# Mutating a nanobody against a Microbacteriaceae cupin

The target was a cupin from Microbacteriaceae: MIDHADDFDILATGIPALVSLAPTREGRVSVGRVFDGDRLRVRTLNIPAGVTLAEHVSGVPVLIHVASGRVTMDIGGHAHELGQGALVRAAGDVVHEVHAIEDAQLVLTFHPEE

The starting binder was a nanobody (VHH), numbered sequentially along its chain: QVQLAETGGGLVQPGGARTLSCAASESIIRTSSFGWYRQAPGKPRELVAEITLFGRTNYGDSLKGRFTISRDNAANTVNLQMNNLAPEDTALYYCNAQRRAIEGTYDYWGQGTQVTVSS

Modelled complex:
């Protein structure tokens, strides 16, 4: 029996909570599951300084937020230095590569087609 | 399902040249890294060449200089130019496409095209 559907979630209370979902692994990118819904998928990435998330596509439209740290993103044929608070929108077929200049925590929101 | 179609194989004389072509959908060409592999009878499959999404290339040992991989987005193909062919290049040549995402990689293989260099 369902009396009400939940109208909200607190998915993470801050950067330490995001790191807990994607714990630091030396020399590696960690991916954490934050939320899985029908029209929204949220992930967090922990990219230690000096580590590169190799070239890839998102498959669906994505927003990429640098929650902490600093990265260089190769996208659209150009390199962009992105610090805390940066926000990038990419279509699902846009190739990108991310290199962490500092330990970086990213939040990605994916917008699957229905 | 994604499909890869290899063409260009056949019989060739020593010292000859041949271009193999791997055709795929526009979507796969634009979102995947590609590789060419080969397998001769009784031998393990080996990397011939690969080309990443950004166009970075890598070649099997001793094949660089004779073999060149390229991506042709207008034709929706990935091509392997093979020069100065020798009997030891006789093999079944396969096209491979990898689509990378943060949560996993999808791998696709073609049926292969036979290249036979007469001895």
């Amino acid at each position: 029996m369902i009396d009400h559907a939940d109208d909200f979630d607190i998915l993470a209370t801050g950067i330490p909570a995001l790191v807990s979902l994607a714990p630091t692994r030396e020399g590696r990118v960690s991916v954490g599951r934050v939320f899985d819904g029908d029209r929204l998928r949220v992930r967090t990435l922990n990219i230690p300084a000096g580590v590169t998330l190799a070239e890839h596509v998102s498959g669906v439209p994505v927003l990429i937020h640098v929650a902490s740290g600093r990265v260089t993103m190769d996208i659209g044929g150009h390199a962009h230095e992105l610090g805390q608070g940066a926000l990038v929108r990419a279509a699902g077929d846009v190739v990108h590569e991310v290199h962490a200049i500092e330990d970086a925590q990213l939040v990605l929101t994916f917008h699957p087609e229905e | 399902q994604v499909q890869l179609a290899e063409t260009g194989g056949g019989l060739v004389q020593p010292g000859g040249a041949r271009t193999l072509s791997c055709a795929a959908s526009e979507s796969i060409i634009r979102t995947s890294s590609f590789g060419w592999y080969r397998q001769a009878p009784g031998k393990p499959r080996e990397l011939v060449a690969e080309i990443t999404l950004f166009g970075r290339t890598n070649y099997g040992d001793s094949l660089k200089g004779r073999f060149t991989i390229s991506r042709d987005n207008a034709a929706n193909t990935v091509n392997l130019q093979m020069n100065n062919l020798a009997p030891e290049d006789t093999a079944l040549y396969y096209c491979n496409a990898q689509r990378r995402a943060i949560e996993g990689t999808y791998d696709y293989w073609g049926q292969g095209t036979q290249v036979t260099v007469s001895s």

All structures and binding outcomes here were computed by a prediction model, and none was measured experimentally.

## R30S and L53S

With R30S in CDR1 and L53S in CDR2, predicted binding was weaker than for the starting design, which remained the current lead. R30 had formed a salt bridge with target D93. Binder L53 had rested against target H56 and V95 and made a backbone hydrogen bond to target E55. The mutant could not be placed reliably on the target. Serine offers neither arginine's charge nor leucine's nonpolar bulk, so either loss could have been responsible.

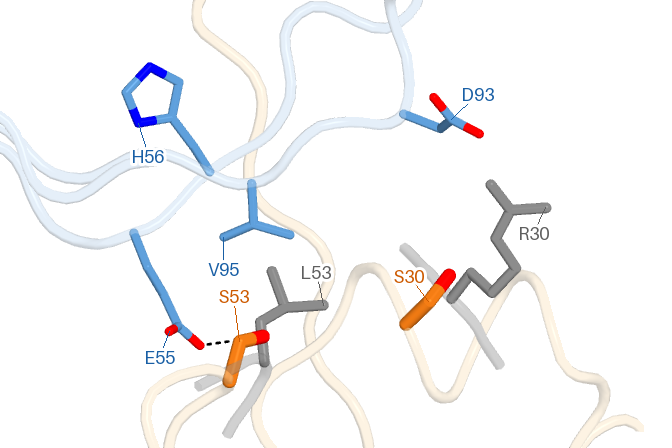
L53S and R30S near target E55, H56, D93 and V95, with old side chains in gray, new ones in orange and target residues in blue. In every panel, a dashed line is a polar contact in that particular model; the description keeps to bonds found in a majority of the models.

## A101Y and Y106I

The CDR3 mutations A101Y and Y106I made predicted binding much stronger, and this mutant became the current lead. A101 had only grazed target V57, whereas tyrosine lay along the target loop of V57, S58 and G59. Binder E103 also gained contact with target V31. A flat ring can cover the backbone that small loop residues leave exposed, which probably explains the gain. Position 106 had no lasting target contact before or after, although a contribution from it could not be excluded.

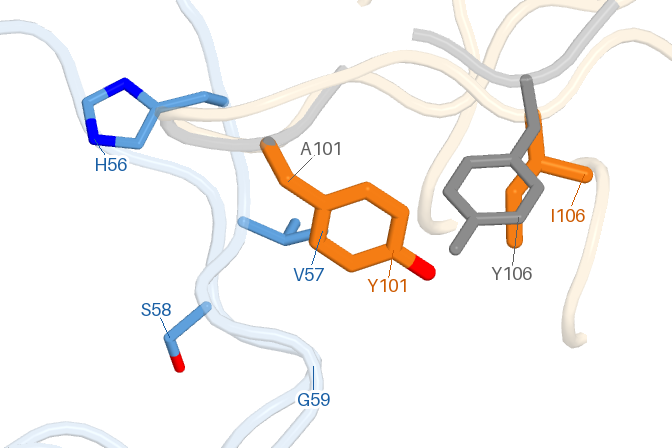
A101Y and Y106I, shown with target H56, V57, S58 and G59.

## L53V and R56K

Together, L53V and R56K in CDR2 were computed to be favorable, and both were carried into the current lead. Valine kept leucine's backbone hydrogen bond to target E55 and its contact with target V95. R56 had formed salt bridges with target E55 and E97, but lysine only brushed E97, and binder F54 lost touch with target H96 and E97. The interface looked sparser, so the contacts did not explain the improvement.

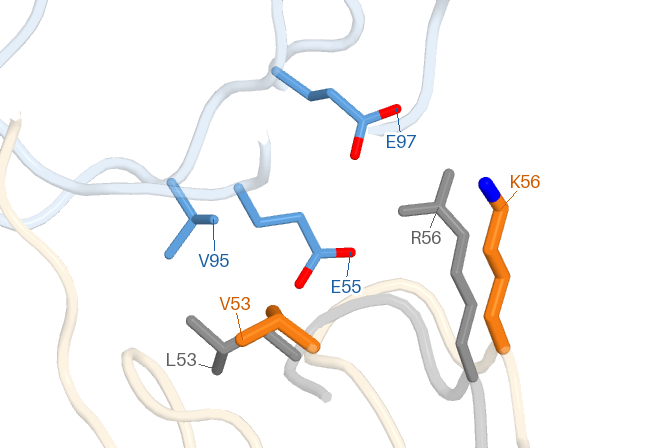
L53V and R56K beside target E55, V95 and E97.

## R100K and Y101W

Combining R100K with Y101W in CDR3 was predicted to be harmful, and neither was kept. Lysine preserved the backbone-to-backbone hydrogen bond with target V57, a bond that needs no particular side chain, but lost arginine's contact with target H56. Tryptophan made only glancing contact with target H56 and V57, where tyrosine had covered V57 through G59. The larger ring may have fitted this loop less well.

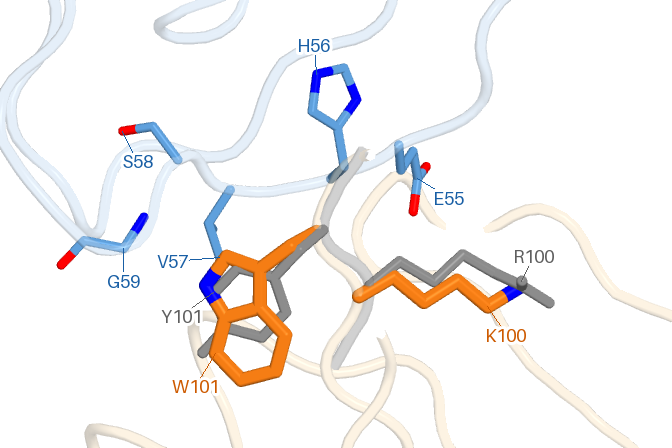
Y101W and R100K with the target stretch from E55 to G59.

## I29F and F34M

The CDR1 pair I29F and F34M was expected to help, and the mutant took over as the current lead. Neither position touched the target consistently, with the old side chains or the new. Changes in the nanobody's internal packing can reposition its binding loops, but that remained a conjecture here.

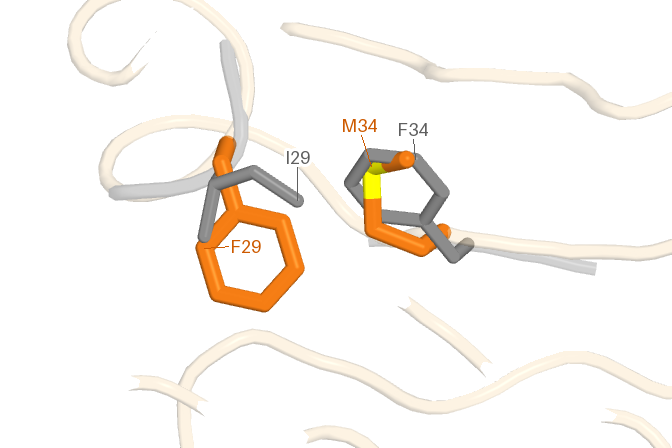
I29F and F34M, with no target residue close enough to be drawn.

## F54R and R100I

Predicted binding was far weaker with F54R in CDR2 and R100I in CDR3, so the current lead stood. F54 had nestled among target E55, D74, V95 and H96. Arginine kept the backbone bond to E55 and formed salt bridges with target D74 and E97, but gave up the ring's packing against E55, V95 and H96. The binder also lost the hydrogen bond from T52 to target E55 and the salt bridge that K56 made with target E97 in the current lead.

Isoleucine preserved the contacts at position 100, making F54R the likelier cause. Charged groups must shed water to pair up, so new salt bridges need not repay the loss of a well-seated ring.

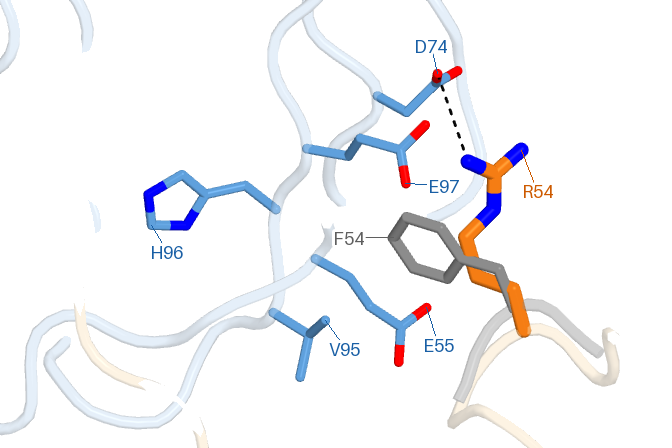
F54R among target E55, D74, V95, H96 and E97.

## T31M and F54M

T31M in CDR1, paired with F54M in CDR2, was computed to be unfavorable and was not adopted. Like threonine, M31 touched target V57 and D93. M54 retained much of phenylalanine's footprint, but exchanged target V95 for E97, and binder T52 again lost its hydrogen bond to target E55. A rigid ring may have organized this part of CDR2 better than a flexible chain, though T31M could have shared the cost.

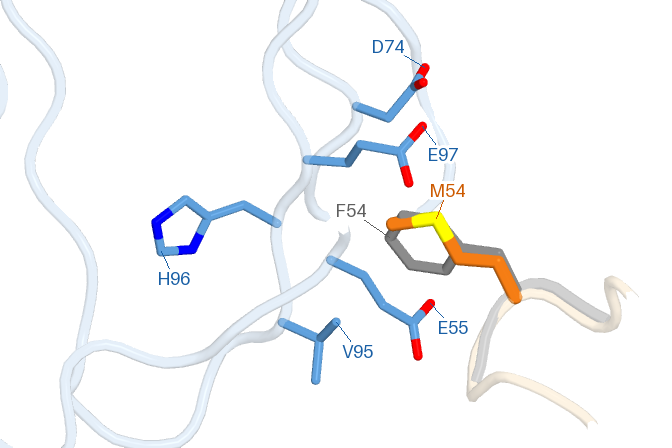
F54M with target E55, D74, V95, H96 and E97 around it.

## R99G and E103Y

Introducing R99G and E103Y into CDR3 was expected to hurt, leaving the current lead in place. R99 had leaned on target V57, while E103 had touched target V31 and formed a salt bridge with target R43. Neither replacement held a stable contact, and binder I102 lost target H56. Glycine may have loosened the loop, and tyrosine lacked the negative charge that complemented R43.

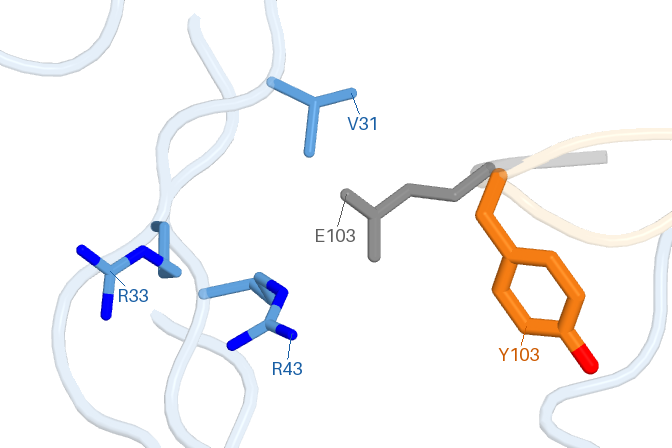
E103Y near target V31, R33 and R43.

## T52R and E103R

The mutant carrying T52R in CDR2 and E103R in CDR3 had weaker predicted binding and was set aside. R52 still touched target E55, but lost threonine's hydrogen bond and formed no salt bridge in return. R103 stayed against target V31 but no longer engaged target R43, as might be expected of like charges. Binder I102 also lost R43, and binder K56 lost its pairing with target E97.

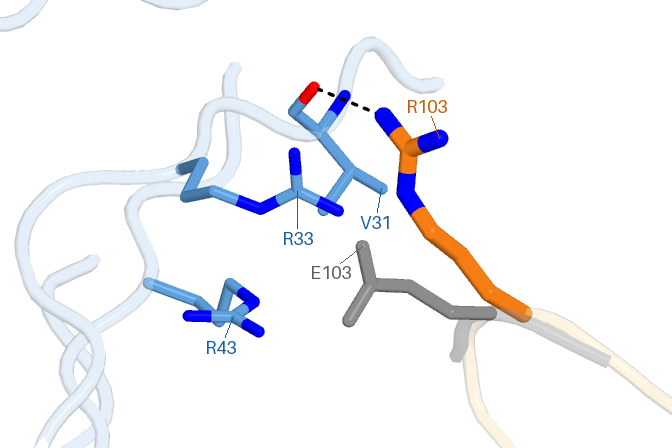
E103R alongside target V31, R33 and R43.

## T105E and D107N

T105E and D107N in CDR3 were predicted to be harmless, with binding about unchanged, and the current lead was retained. Neither position made sustained contact with the target in either design, which probably explains why moving a negative charge between them mattered so little.

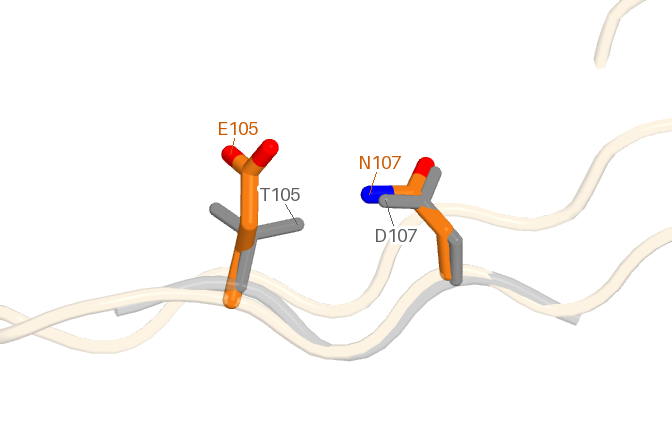
T105E and D107N, with no target residue near enough to appear.

## Y101S and E103Y

Predicted binding weakened when CDR3 carried Y101S and E103Y, and both were dropped. Serine only skimmed target H56 and V57, leaving S58 and G59 uncovered. This time Y103 found partners, hydrogen bonding to target R41 and resting against target F110, but glutamate's salt bridge to target R43 was gone. Binder I102 lost target H56 too. The new contacts apparently did not make up for the missing ones.

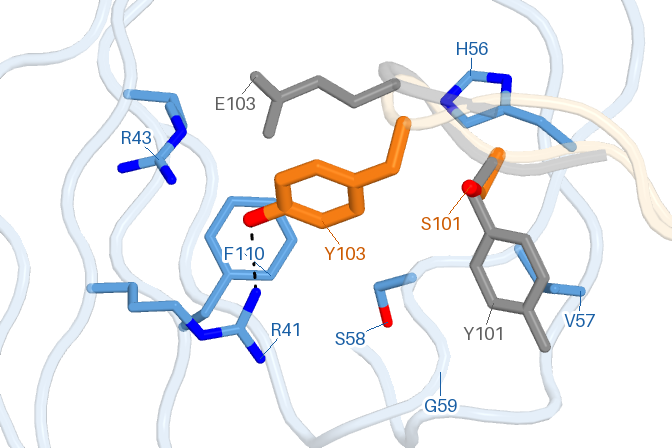
E103Y and Y101S with target R41, R43, H56 through G59, and F110.

## T31V and Y101W

T31V in CDR1 and Y101W in CDR3 were jointly computed to be unfavorable, so the current lead did not change. V31 kept threonine's contacts with target V57 and D93 and added V95. W101 reached target V57 and S58 but not G59, while binder I102 traded target H56 for L108. Tryptophan again covered less of the loop than tyrosine, suggesting that shape mattered more than size, although it was never tested alone.

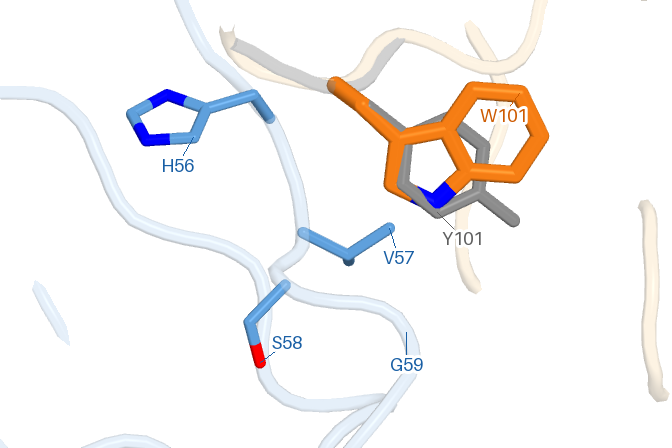
Y101W beside target H56, V57, S58 and G59.

## R30Y and I102Q

R30Y in CDR1 with I102Q in CDR3 was predicted to be very harmful, and the mutant was discarded. In the current lead, R30 paired with target D93, and I102 sat against target R43, H56 and F110. The model found no dependable binding arrangement for the mutant. Removing the charge at 30 and placing a polar amide at a largely hydrophobic contact were both plausible causes.

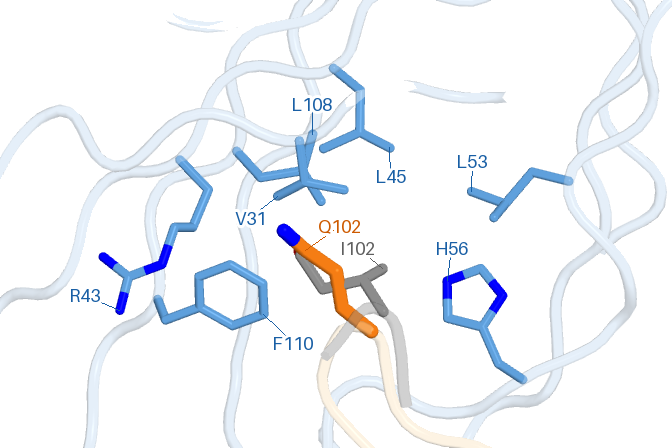
I102Q with target V31, R43, L45, L53, H56, L108 and F110.

## T52A and I102S

T52A in CDR2 and I102S in CDR3 were expected to hurt greatly, and neither was carried forward. Alanine, lacking threonine's hydroxyl, lost the hydrogen bond to target E55 and scarcely reached it. Serine lost isoleucine's contacts with target R43 and F110 and only brushed target H56 and V57. Binder E103 lost its packing against target V31 and R43, and binder K56 its salt bridge to target E97. Shrinking these side chains seemed to unsettle their neighbors as well.

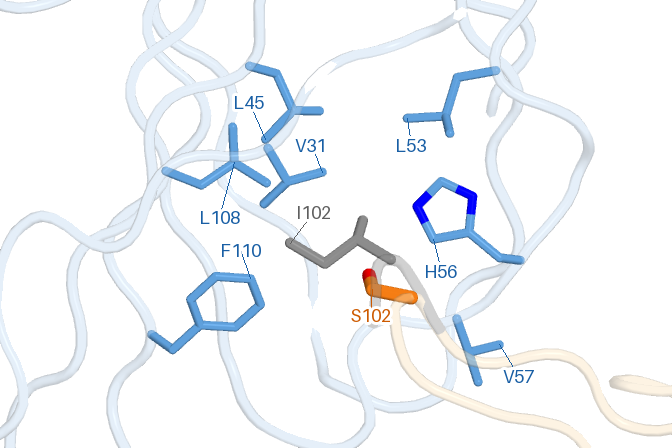
I102S with target V31, L45, L53, H56, V57, L108 and F110.

## F54D and R99F

With F54D in CDR2 and R99F in CDR3, predicted binding was much weaker, and the current lead was kept. No trustworthy pose emerged, so the new contacts were unknown. Aspartate removed the ring that had lain against target V95 and H96 and would have put a negative charge near target E55, D74 and E97. Repulsion was a reasonable suspect, but R99F also replaced a residue that had touched target V57.

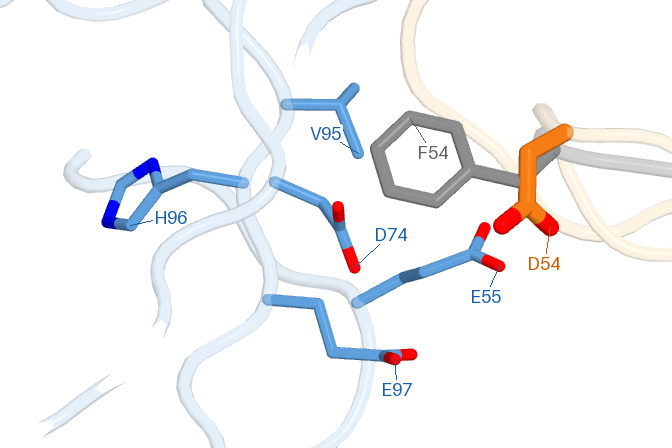
F54D, laid onto the earlier design's pose, with target E55, D74, V95, H96 and E97.

## V53L and Y101A

Restoring two starting residues through V53L in CDR2 and Y101A in CDR3 was computed to be strongly unfavorable, and the current lead stayed. Leucine made the same contacts as valine with target E55 and V95. Alanine, however, hardly reached the target loop that tyrosine had covered. Binder R100 and I102 both lost target H56, and binder E103 lost target V31. This suggested that Y101 both made its own contacts and steadied the rest of CDR3.

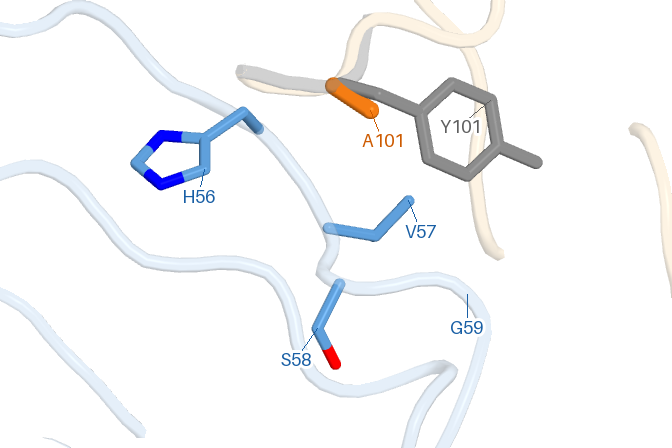
Y101A next to target H56, V57, S58 and G59.

## The final design

The best design carried I29F, F34M, L53V, R56K, A101Y and Y106I. Its predicted binding was far stronger than that of the start, and its interface was modelled with confidence.

Its sequence was: QVQLAETGGGLVQPGGARTLSCAASESIFRTSSMGWYRQAPGKPRELVAEITVFGKTNYGDSLKGRFTISRDNAANTVNLQMNNLAPEDTALYYCNAQRRYIEGTIDYWGQGTQVTVSS

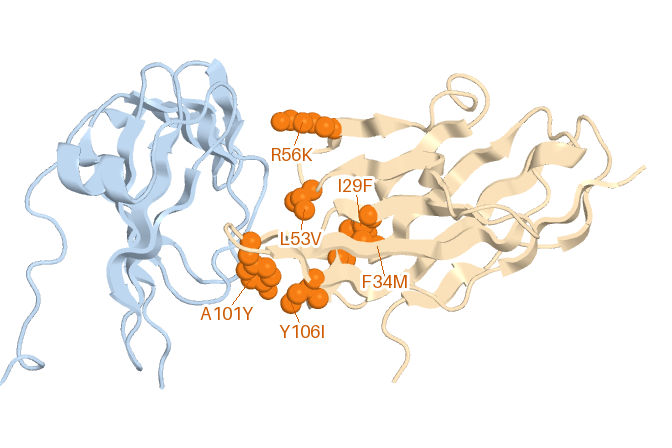
The whole final complex, with the target in pale blue, the binder in pale orange and side chains that differ from the start as orange spheres.

## What this target wants from a binder

Mutations came in pairs, so preferences at single positions were inferences. In CDR3, the predictions favored tyrosine at 101 to cover target V57 through G59, hydrophobic isoleucine at 102 against target R43, H56 and F110, and an acidic residue at 103 to pair with R43. R99 and R100 also lay against this loop, the latter bonding to V57 through its backbone.

In CDR2, they favored threonine at 52 to hydrogen bond with target E55, a small hydrophobic residue at 53 against target V95, and phenylalanine at 54 among target E55, D74, V95 and H96. K56 supplied a positive charge near target E97. In CDR1, they favored R30 opposite target D93, with T31 touching D93 and V57.

The predictions argued against either charge at 54, polar residues at 102, loss of the charge at 30 or 103, and both smaller and bulkier replacements for Y101. Extra salt bridges or larger side chains did not in themselves bring stronger predicted binding.